Client: What stands out at this site on the target, a Knr4/Smi1-like domain-containing protein from Streptomyces?

Consultant: A tryptophan on one of its strands, in a stretch rich in arginine. Bear in mind that every structure and binding outcome here is computed, not measured.

Client: The target sequence is: MWIDLVSSLSADVKFGGPGCEEEMRAAEAVLGHPLPAALKDFWRLADGAHDEDGFAVVCSVGEVMGRNLEFRSSAAFRDLYMPFDPLLLFGESAGGDLFACVVKPQRPDVFVWDHENDSRRWAANDLEDYLRRRLGDDPEWYARW

The starting minibinder is: MKVRAVEKEKYYLLKIFYDGREYRDDLPKEQLEEEDGRRLFLPENHVADIESVEWLEDSIILELETENGEIILEIELEDDEED

Predicted structure:
């Protein structure tokens, strides 16, 4: 179970209450595509999970909907960045970067968006791998060196 | 589309020139050394698997598999960043 995994990795993560299927369906309707199955399974157990510093390990459904709508529709971002439509941003680093799934096409792997240069680098095989890395001994594993 | 790279210690900093704009991306050297299983996020092909890497004198040739077929990408290596 996702909650047991996260709790085994960190005692300091704060979980949201169990998510609402209706809210997930509304987000899918607004975003125009299915939400990733692994994230929906997570949200059924906890609507978001934040570390002790307040950064989203996994954003709530509401946070995902709001952030992805903004990133996909912002006129200011259109001239600065590659389109965000293929990505579903769902997590945060302490350094200002964001973690995402690919939704066009749907894939299990996780990418990191580097806010300084717009790179979209591969970060993890799937949500479980992401959680183990993000809450593990080297939580900045995604950073370019 | 044109792609150039500046070599760094652990990655190449890609400069991607597409549709009159310059984009940046990191390409870890480990992904090139392994020649598979890694994904490169490109402007029109958002996810691509590296199928092979050919090292030439002044460039790197990637064979990329995408959802729409295979793409051959030539990355021109820049020497001026070391001066």
């Amino acid at each position: 179970m996702w909650i047991d995994l996260v709790s085994s990795l960190s005692a300091d993560v704060k979980f949201g209450g169990p998510g609402c299927e209706e809210e997930m369906r509304a987000a899918e309707a607004v975003l125009g595509h299915p939400l990733p199955a692994a994230l929906k399974d997570f949200w059924r157990l906890a609507d978001g999970a934040h570390d002790e510093d307040g950064f989203a390990v996994v954003c709530s459904v509401g946070e995902v909907m709001g952030r992805n709508l903004e990133f996909r529709s912002s006129a200011a971002f259109r001239d600065l960045y590659m389109p965000f439509d293929p990505l579903l941003l769902f997590g945060e680093s302490a350094g200002g970067d964001l973690f995402a799934c690919v939704v066009k096409p749907q894939r299990p792997d996780v990418f990191v968006w580097d806010h300084e240069n717009d790179s979209r680098r591969w970060a993890a095989n799937d949500l479980e791998d992401y959680l183990r890395r993000r809450l593990g001994d080297d939580p900045e594993w995604y950073a370019r060196w | 589309m044109k792609v150039r790279a500046v070599e760094k210690e652990k990655y190449y900093l890609l400069k991607i020139f597409y549709d009159g704009r310059e984009y940046r991306d990191d390409l870890p050297k480990e992904q090139l050394e392994e020649e598979d299983g890694r994904r490169l996020f490109l402007p029109e092909n958002h996810v691509a698997d590296i199928e092979s890497v050919e090292w030439l004198e002044d460039s790197i040739i990637l064979e990329l598999e995408t959802e729409n077929g295979e793409i051959i990408l030539e990355i021109e290596l820049e020497d001026d960043e070391e001066d």

True or false: changing the binder's glutamine 31 to phenylalanine would boost affinity.

Consultant: True, predicted affinity rises, and this becomes the best design so far. Gln31, on the binder's helix, only grazes the target's Trp122. Phe31 rests against both Trp122 and Trp145, so an aromatic ring probably suits these large, flat side chains.

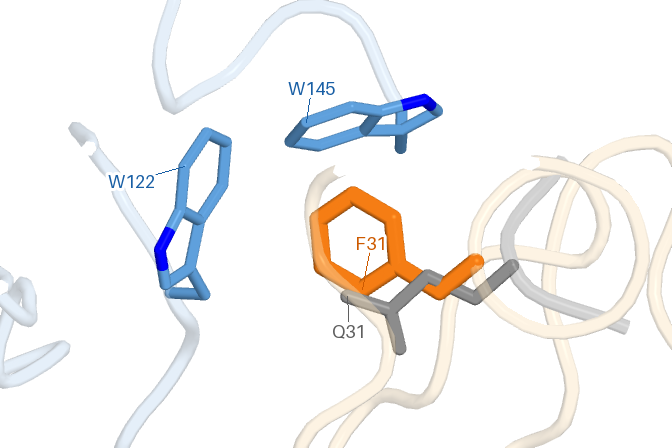
Glutamine 31 to phenylalanine beside Trp122 and Trp145, with the old side chain gray, the new one orange and target residues blue. Throughout, dashed lines are the polar contacts of just the one model drawn; the description keeps to bonds found in a majority of the models.

Client: Does proline 43 to methionine hurt binding?

Consultant: Yes, predicted binding drops sharply. Pro43, in a binder loop, lies against the target's Met82, while the variant has no reliable placement. Proline's rigidity may hold that loop in shape.

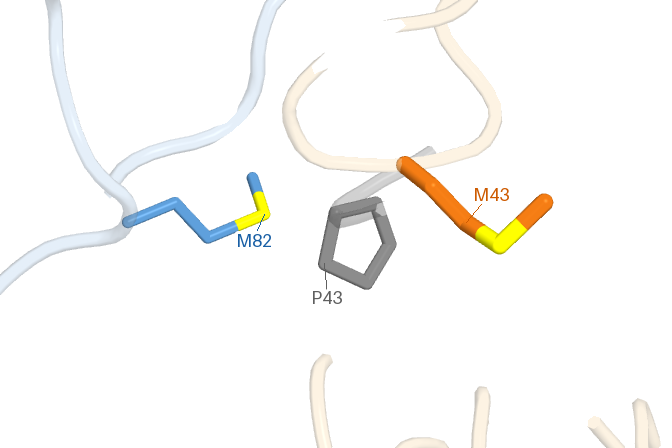
Proline 43 to methionine, near the target's Met82.

Client: Does lysine 10 to leucine gain or lose affinity against the best design so far?

Consultant: It is predicted to lose a great deal, and the docking becomes uncertain. The binder's loop residue Lys10 only brushes the target's Arg144 and Trp145, too little to explain this.

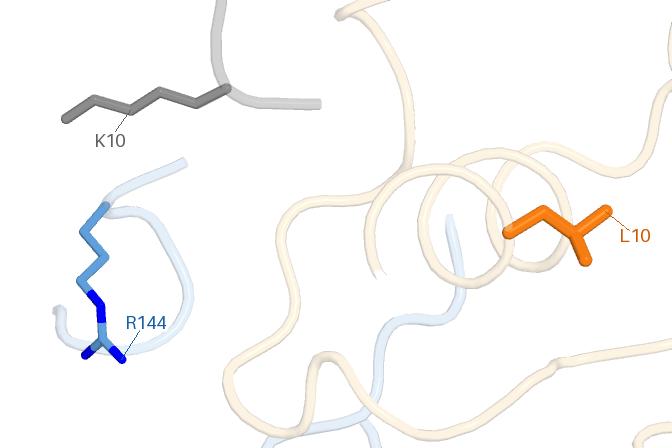
Lysine 10 to leucine near the target's Arg144, overlaid on the earlier pose.

Client: True or false: phenylalanine 31 to arginine would raise affinity.

Consultant: False, modelled affinity falls. The binder's Arg31 still lies against the target's Trp122 and hydrogen bonds to its backbone, but loses Trp145. The new bond apparently cannot replace the ring's packing.

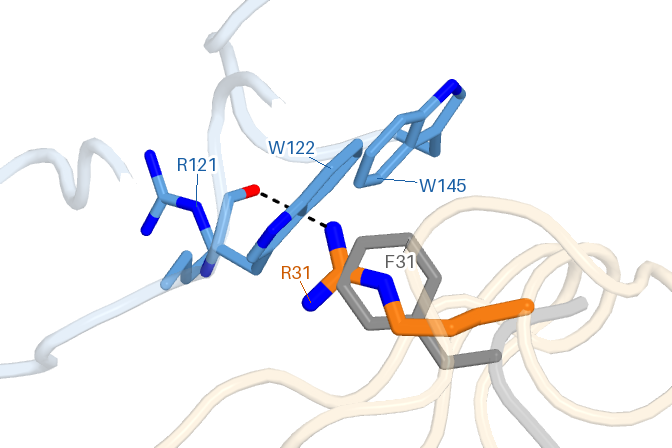
Phenylalanine 31 to arginine, with the target's Arg121, Trp122 and Trp145.

Client: Is phenylalanine 31 to isoleucine harmful?

Consultant: Yes, it weakens predicted binding. Ile31 keeps no lasting hold on either target tryptophan, and the binder's Asp26 loses its salt bridge to the target's Arg121. Hydrophobicity alone seems insufficient, and Phe31 stays.

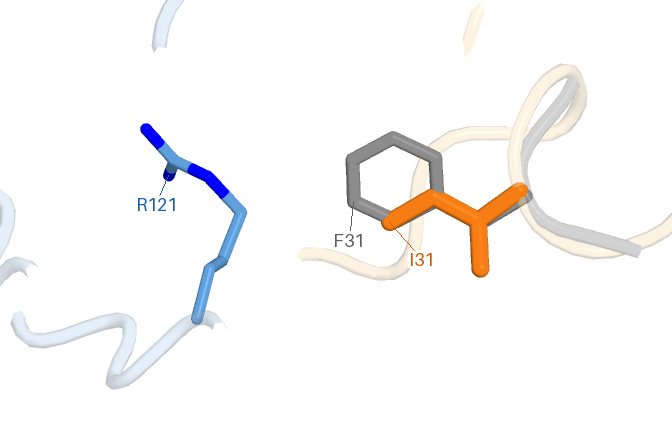
Phenylalanine 31 to isoleucine near the target's Arg121, with the old binder overlaid on the new pose.

Client: Explain whether arginine 39 to phenylalanine gains or loses affinity.

Consultant: It loses heavily in the prediction, with no dependable binding position. Arg39, on a binder strand, forms a salt bridge with the target's Asp109 and lies against Phe111 and Trp122, despite Arg107's like charge nearby. Phenylalanine cannot supply that bridge, which may be the reason.

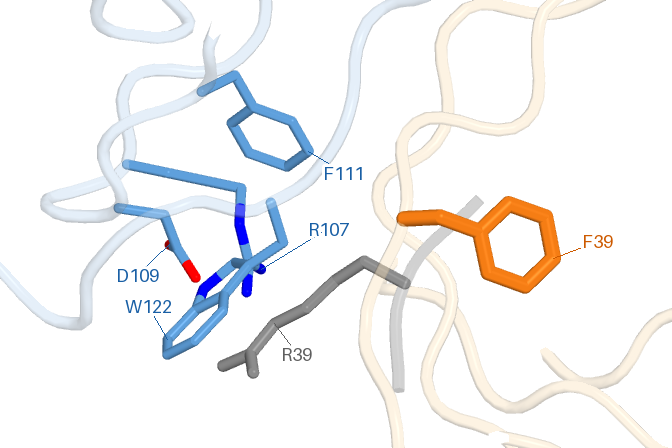
Arginine 39 to phenylalanine, among the target's Arg107, Asp109, Phe111 and Trp122.

Client: True or false: combining tyrosine 23 to histidine, aspartate 26 to serine and glutamate 30 to aspartate would boost affinity.

Consultant: False, expected affinity goes down. The binder's His23 keeps the target's Met82 and adds a hydrogen bond to Asp118. But Ser26 gives up the target's Asn117, Ser119 and Arg121, and Asp30 lets go of Trp145. The shorter side chains may lack reach, though no single substitution can be blamed.

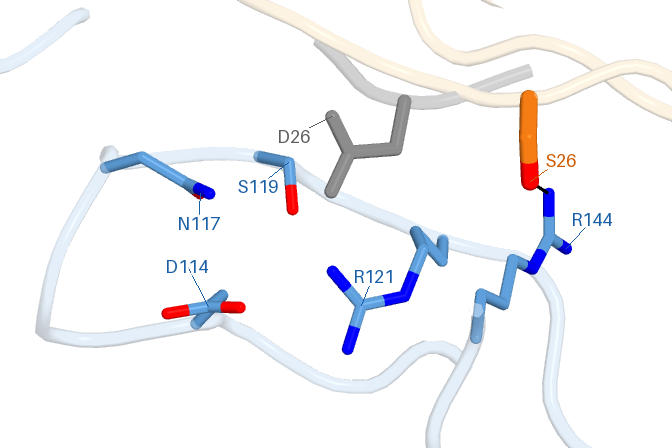
Aspartate 26 to serine, with target residues including Asn117, Ser119 and Arg121.

Client: Does phenylalanine 41 to tyrosine hurt binding?

Consultant: No, it is predicted to help, and it carries forward. This binder strand position keeps its ring against the target's Met82, Leu87 and Arg120, though it leaves Pro86. Tyrosine adds a hydrogen bond to Arg120, a plausible source of the gain.

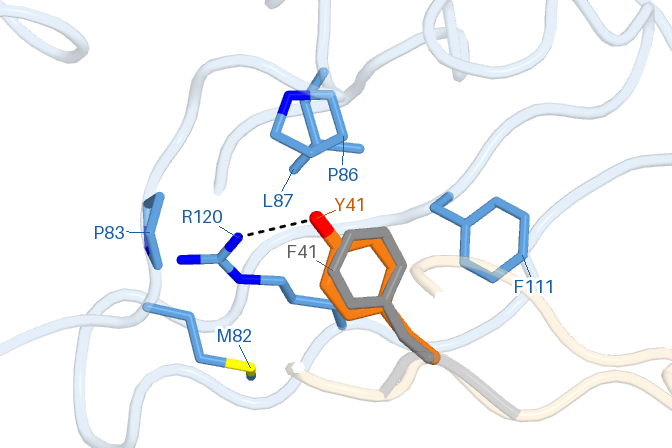
Phenylalanine 41 to tyrosine, with target residues including Met82, Leu87 and Arg120.

Client: Is affinity gained or lost with arginine 21 to lysine?

Consultant: Lost, by the prediction. The binder's Arg21 hydrogen bonds to the backbone of the target's helical Arg78 and Asp79, whereas lysine reaches only Arg78. Arginine's forked tip probably matters beyond its charge.

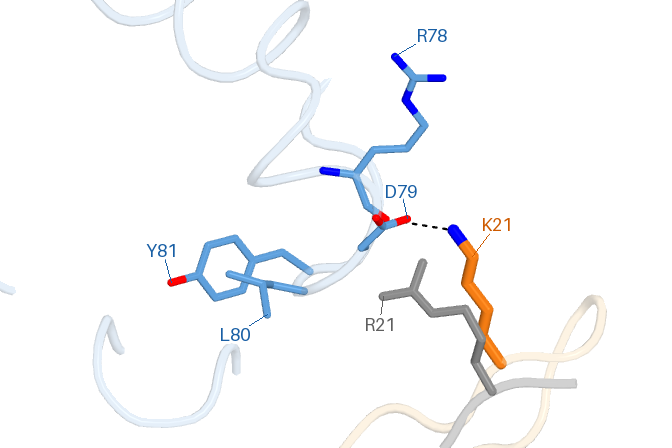
Arginine 21 to lysine, beside the target's Arg78 through Tyr81.

Client: True or false: tyrosine 11 to arginine, aspartate 26 to isoleucine and histidine 46 to alanine together would raise affinity.

Consultant: True, computed affinity rises, and all three are kept. The binder's Arg11 trades packing on the target's Trp145 for hydrogen bonds to the backbone of Ala143 and Trp145. Ile26 packs against the target's Ser119 and Arg121, giving up a salt bridge but removing a like charge near Asp114. Ala46 keeps the target's Pro86 and loses Lys104. The credit belongs to the set.

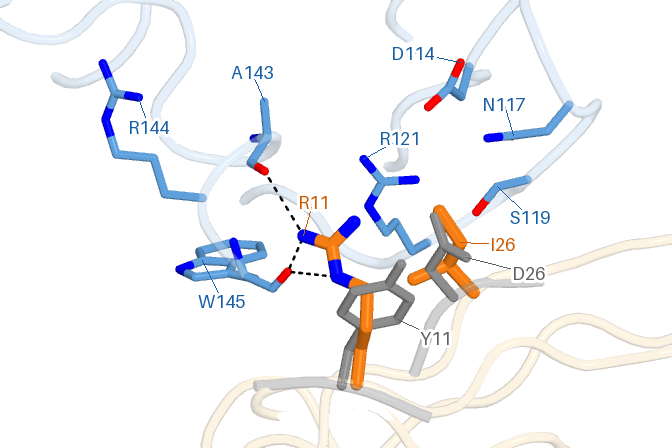
Aspartate 26 to isoleucine and tyrosine 11 to arginine, with target residues including Ser119, Arg121, Ala143 and Trp145.

Client: Does aspartate 25 to asparagine weaken binding?

Consultant: No, predicted binding improves, giving a new best design so far. Asn25, on a binder strand, still touches the target's Ser119 and bonds to the backbone of Arg120, although hydrogen bonds to Ser119 disappear. The contacts don't explain the gain; perhaps a neutral amide is easier to bury.

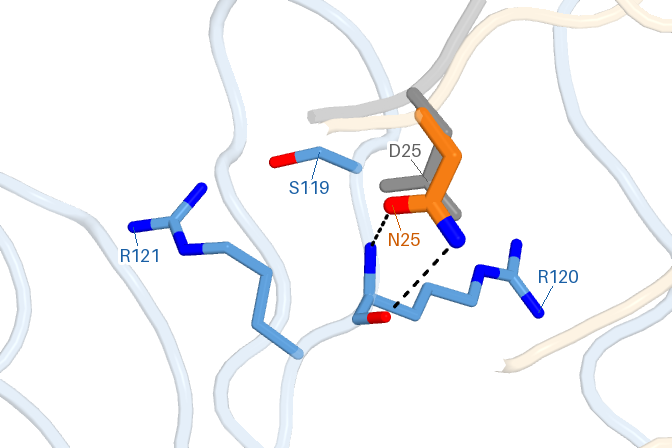
Aspartate 25 to asparagine, beside the target's Ser119, Arg120 and Arg121.

Client: Does aspartate 36 to glutamate gain or lose affinity?

Consultant: Neither, modelled affinity holds, so Asp36 stays. Both rest on the target's Trp122 from a binder loop. Glutamate reaches a salt bridge with the target's Arg133 but also approaches Asp129, and the effects may cancel.

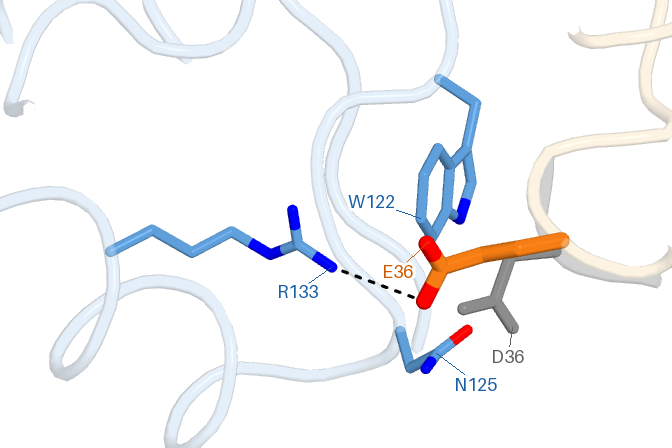
Aspartate 36 to glutamate, with the target's Trp122, Asn125 and Arg133.

Client: True or false: arginine 11 to isoleucine, glutamate 30 to isoleucine and arginine 39 to tryptophan together would boost affinity.

Consultant: False, predicted affinity plunges, and no convincing complex emerges. The binder's Glu30 only skims the target's Trp145, but these substitutions also remove the side chains that bond to the target's tail and to Asp109. That fits the earlier loss on replacing Arg39, without isolating it.

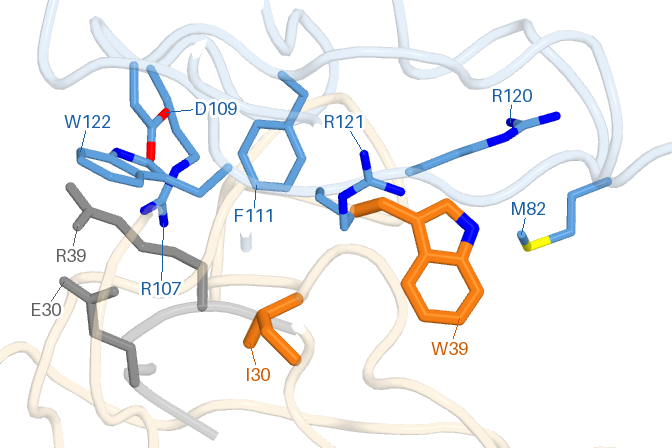
Arginine 39 to tryptophan and glutamate 30 to isoleucine, overlaid on the earlier pose, with target residues including Asp109, Phe111 and Trp122.

Client: Does glutamate 34 to glycine hurt?

Consultant: Yes, badly, in the prediction, and the binder's placement becomes doubtful. Glu34 has no persistent target contact to lose. Glycine might loosen this binder loop just after the helix carrying Phe31.

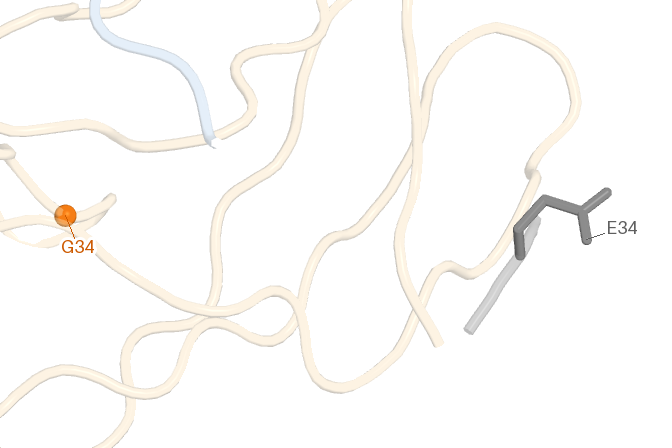
Glutamate 34 to glycine, overlaid on the earlier pose, with no target residue close enough to draw.

Client: Explain whether lysine 2 to arginine gains or loses affinity.

Consultant: It suffers a large predicted loss. Neither residue, on the binder's first strand, steadily touches the target, so the contacts offer no explanation.

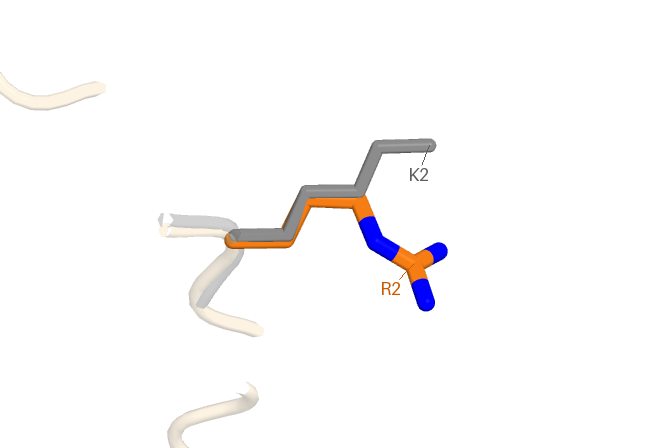
Lysine 2 to arginine, with no target residue within drawing range.

Client: True or false: reverting tyrosine 41 to phenylalanine would raise affinity.

Consultant: False, predicted affinity stays level, and Tyr41 remains. The binder's Phe41 loses the hydrogen bond to the target's Arg120 but picks up Pro86. So the ring seems to be the essential part, with the hydroxyl's benefit depending on the surrounding design.

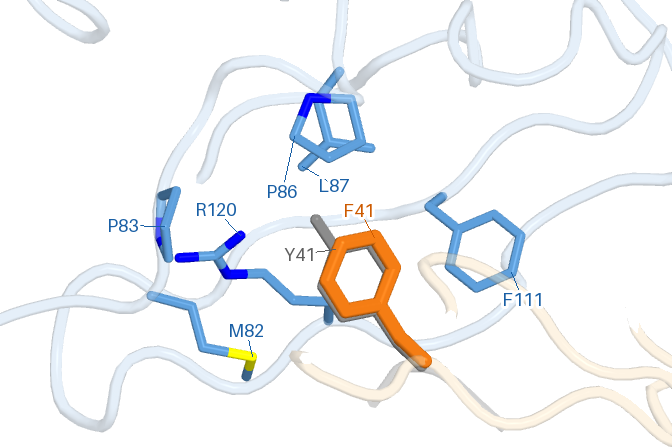
Tyrosine 41 to phenylalanine, with target residues including Met82, Pro86, Leu87 and Arg120.

Client: Does isoleucine 72 to glutamate impair binding?

Consultant: No, expected binding is essentially unchanged. This binder strand position makes no lasting target contact either way, and the substitution is not kept.

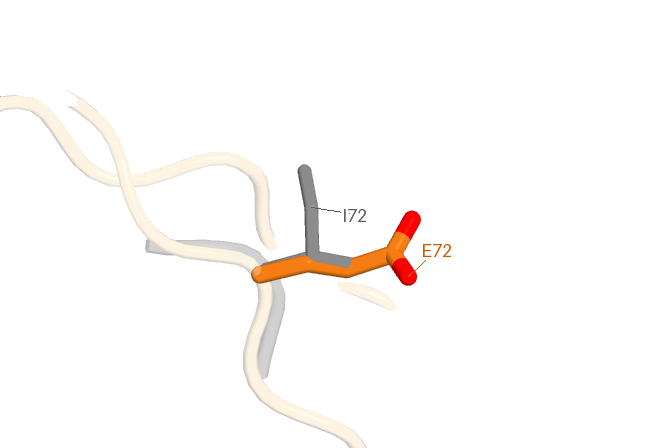
Isoleucine 72 to glutamate, with no target residue close enough to show.

Client: Is affinity gained or lost with tryptophan 55 to arginine?

Consultant: Neither, computed affinity is conserved, and Trp55 stays. Neither side chain on this binder strand engages the target steadily, which probably explains the tolerance.

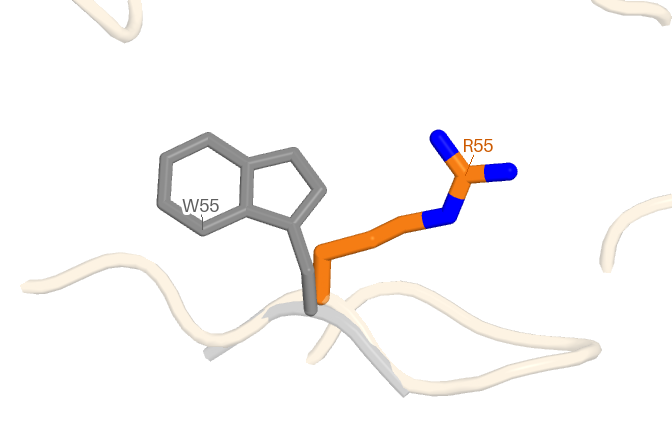
Tryptophan 55 to arginine, with no target residue near enough to draw.

Client: True or false: valine 47 to isoleucine would boost affinity.

Consultant: False, predicted affinity falls steeply. Both residues, on a binder strand, nestle against the target's Val102, Arg107 and Phe111. The unchanged partners don't explain the drop, though the extra carbon may crowd a snug fit.

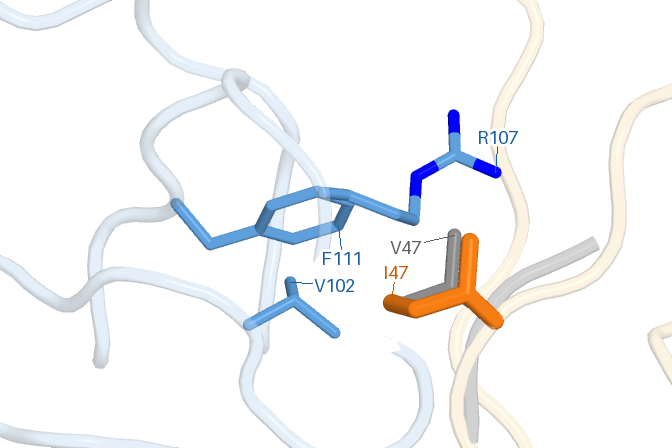
Valine 47 to isoleucine, against the target's Val102, Arg107 and Phe111.

Client: Which design is best overall?

Consultant: The one carrying Arg11, Asn25, Ile26, Phe31, Tyr41 and Ala46. It is predicted to bind far better than the start, with a confidently modelled interface.

Its sequence is: MKVRAVEKEKRYLLKIFYDGREYRNILPKEFLEEEDGRRLYLPENAVADIESVEWLEDSIILELETENGEIILEIELEDDEED

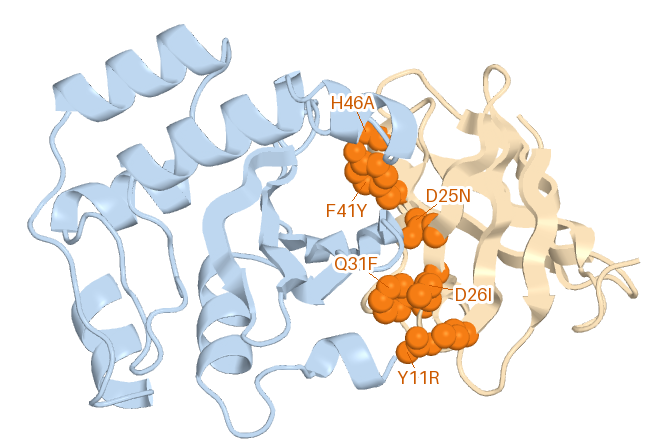
The final complex, with the target pale blue, the binder pale orange and side chains that differ from the start as orange spheres.

Client: What does this target want from a binder?

Consultant: The predictions favor aromatic rings at two binder positions: phenylalanine at 31 against the target's Trp122 and Trp145, and tyrosine or phenylalanine at 41 against Met82, Leu87 and Arg120. They favor arginine at 39 for the target's Asp109 and at 21 for the backbone of Arg78 and Asp79. Along the target's Ser119 to Arg121, they prefer neutral asparagine at 25. Ile26, Arg11 and Ala46 are supported only as a group.

They also favor keeping the binder's compact Val47 and rigid Pro43. What they disfavor is a larger residue at either spot, an aromatic in place of Arg39, and assuming that positions with little target contact are free to change, since substitutions at the binder's Lys2, Lys10 and Glu34 each bring a large predicted loss.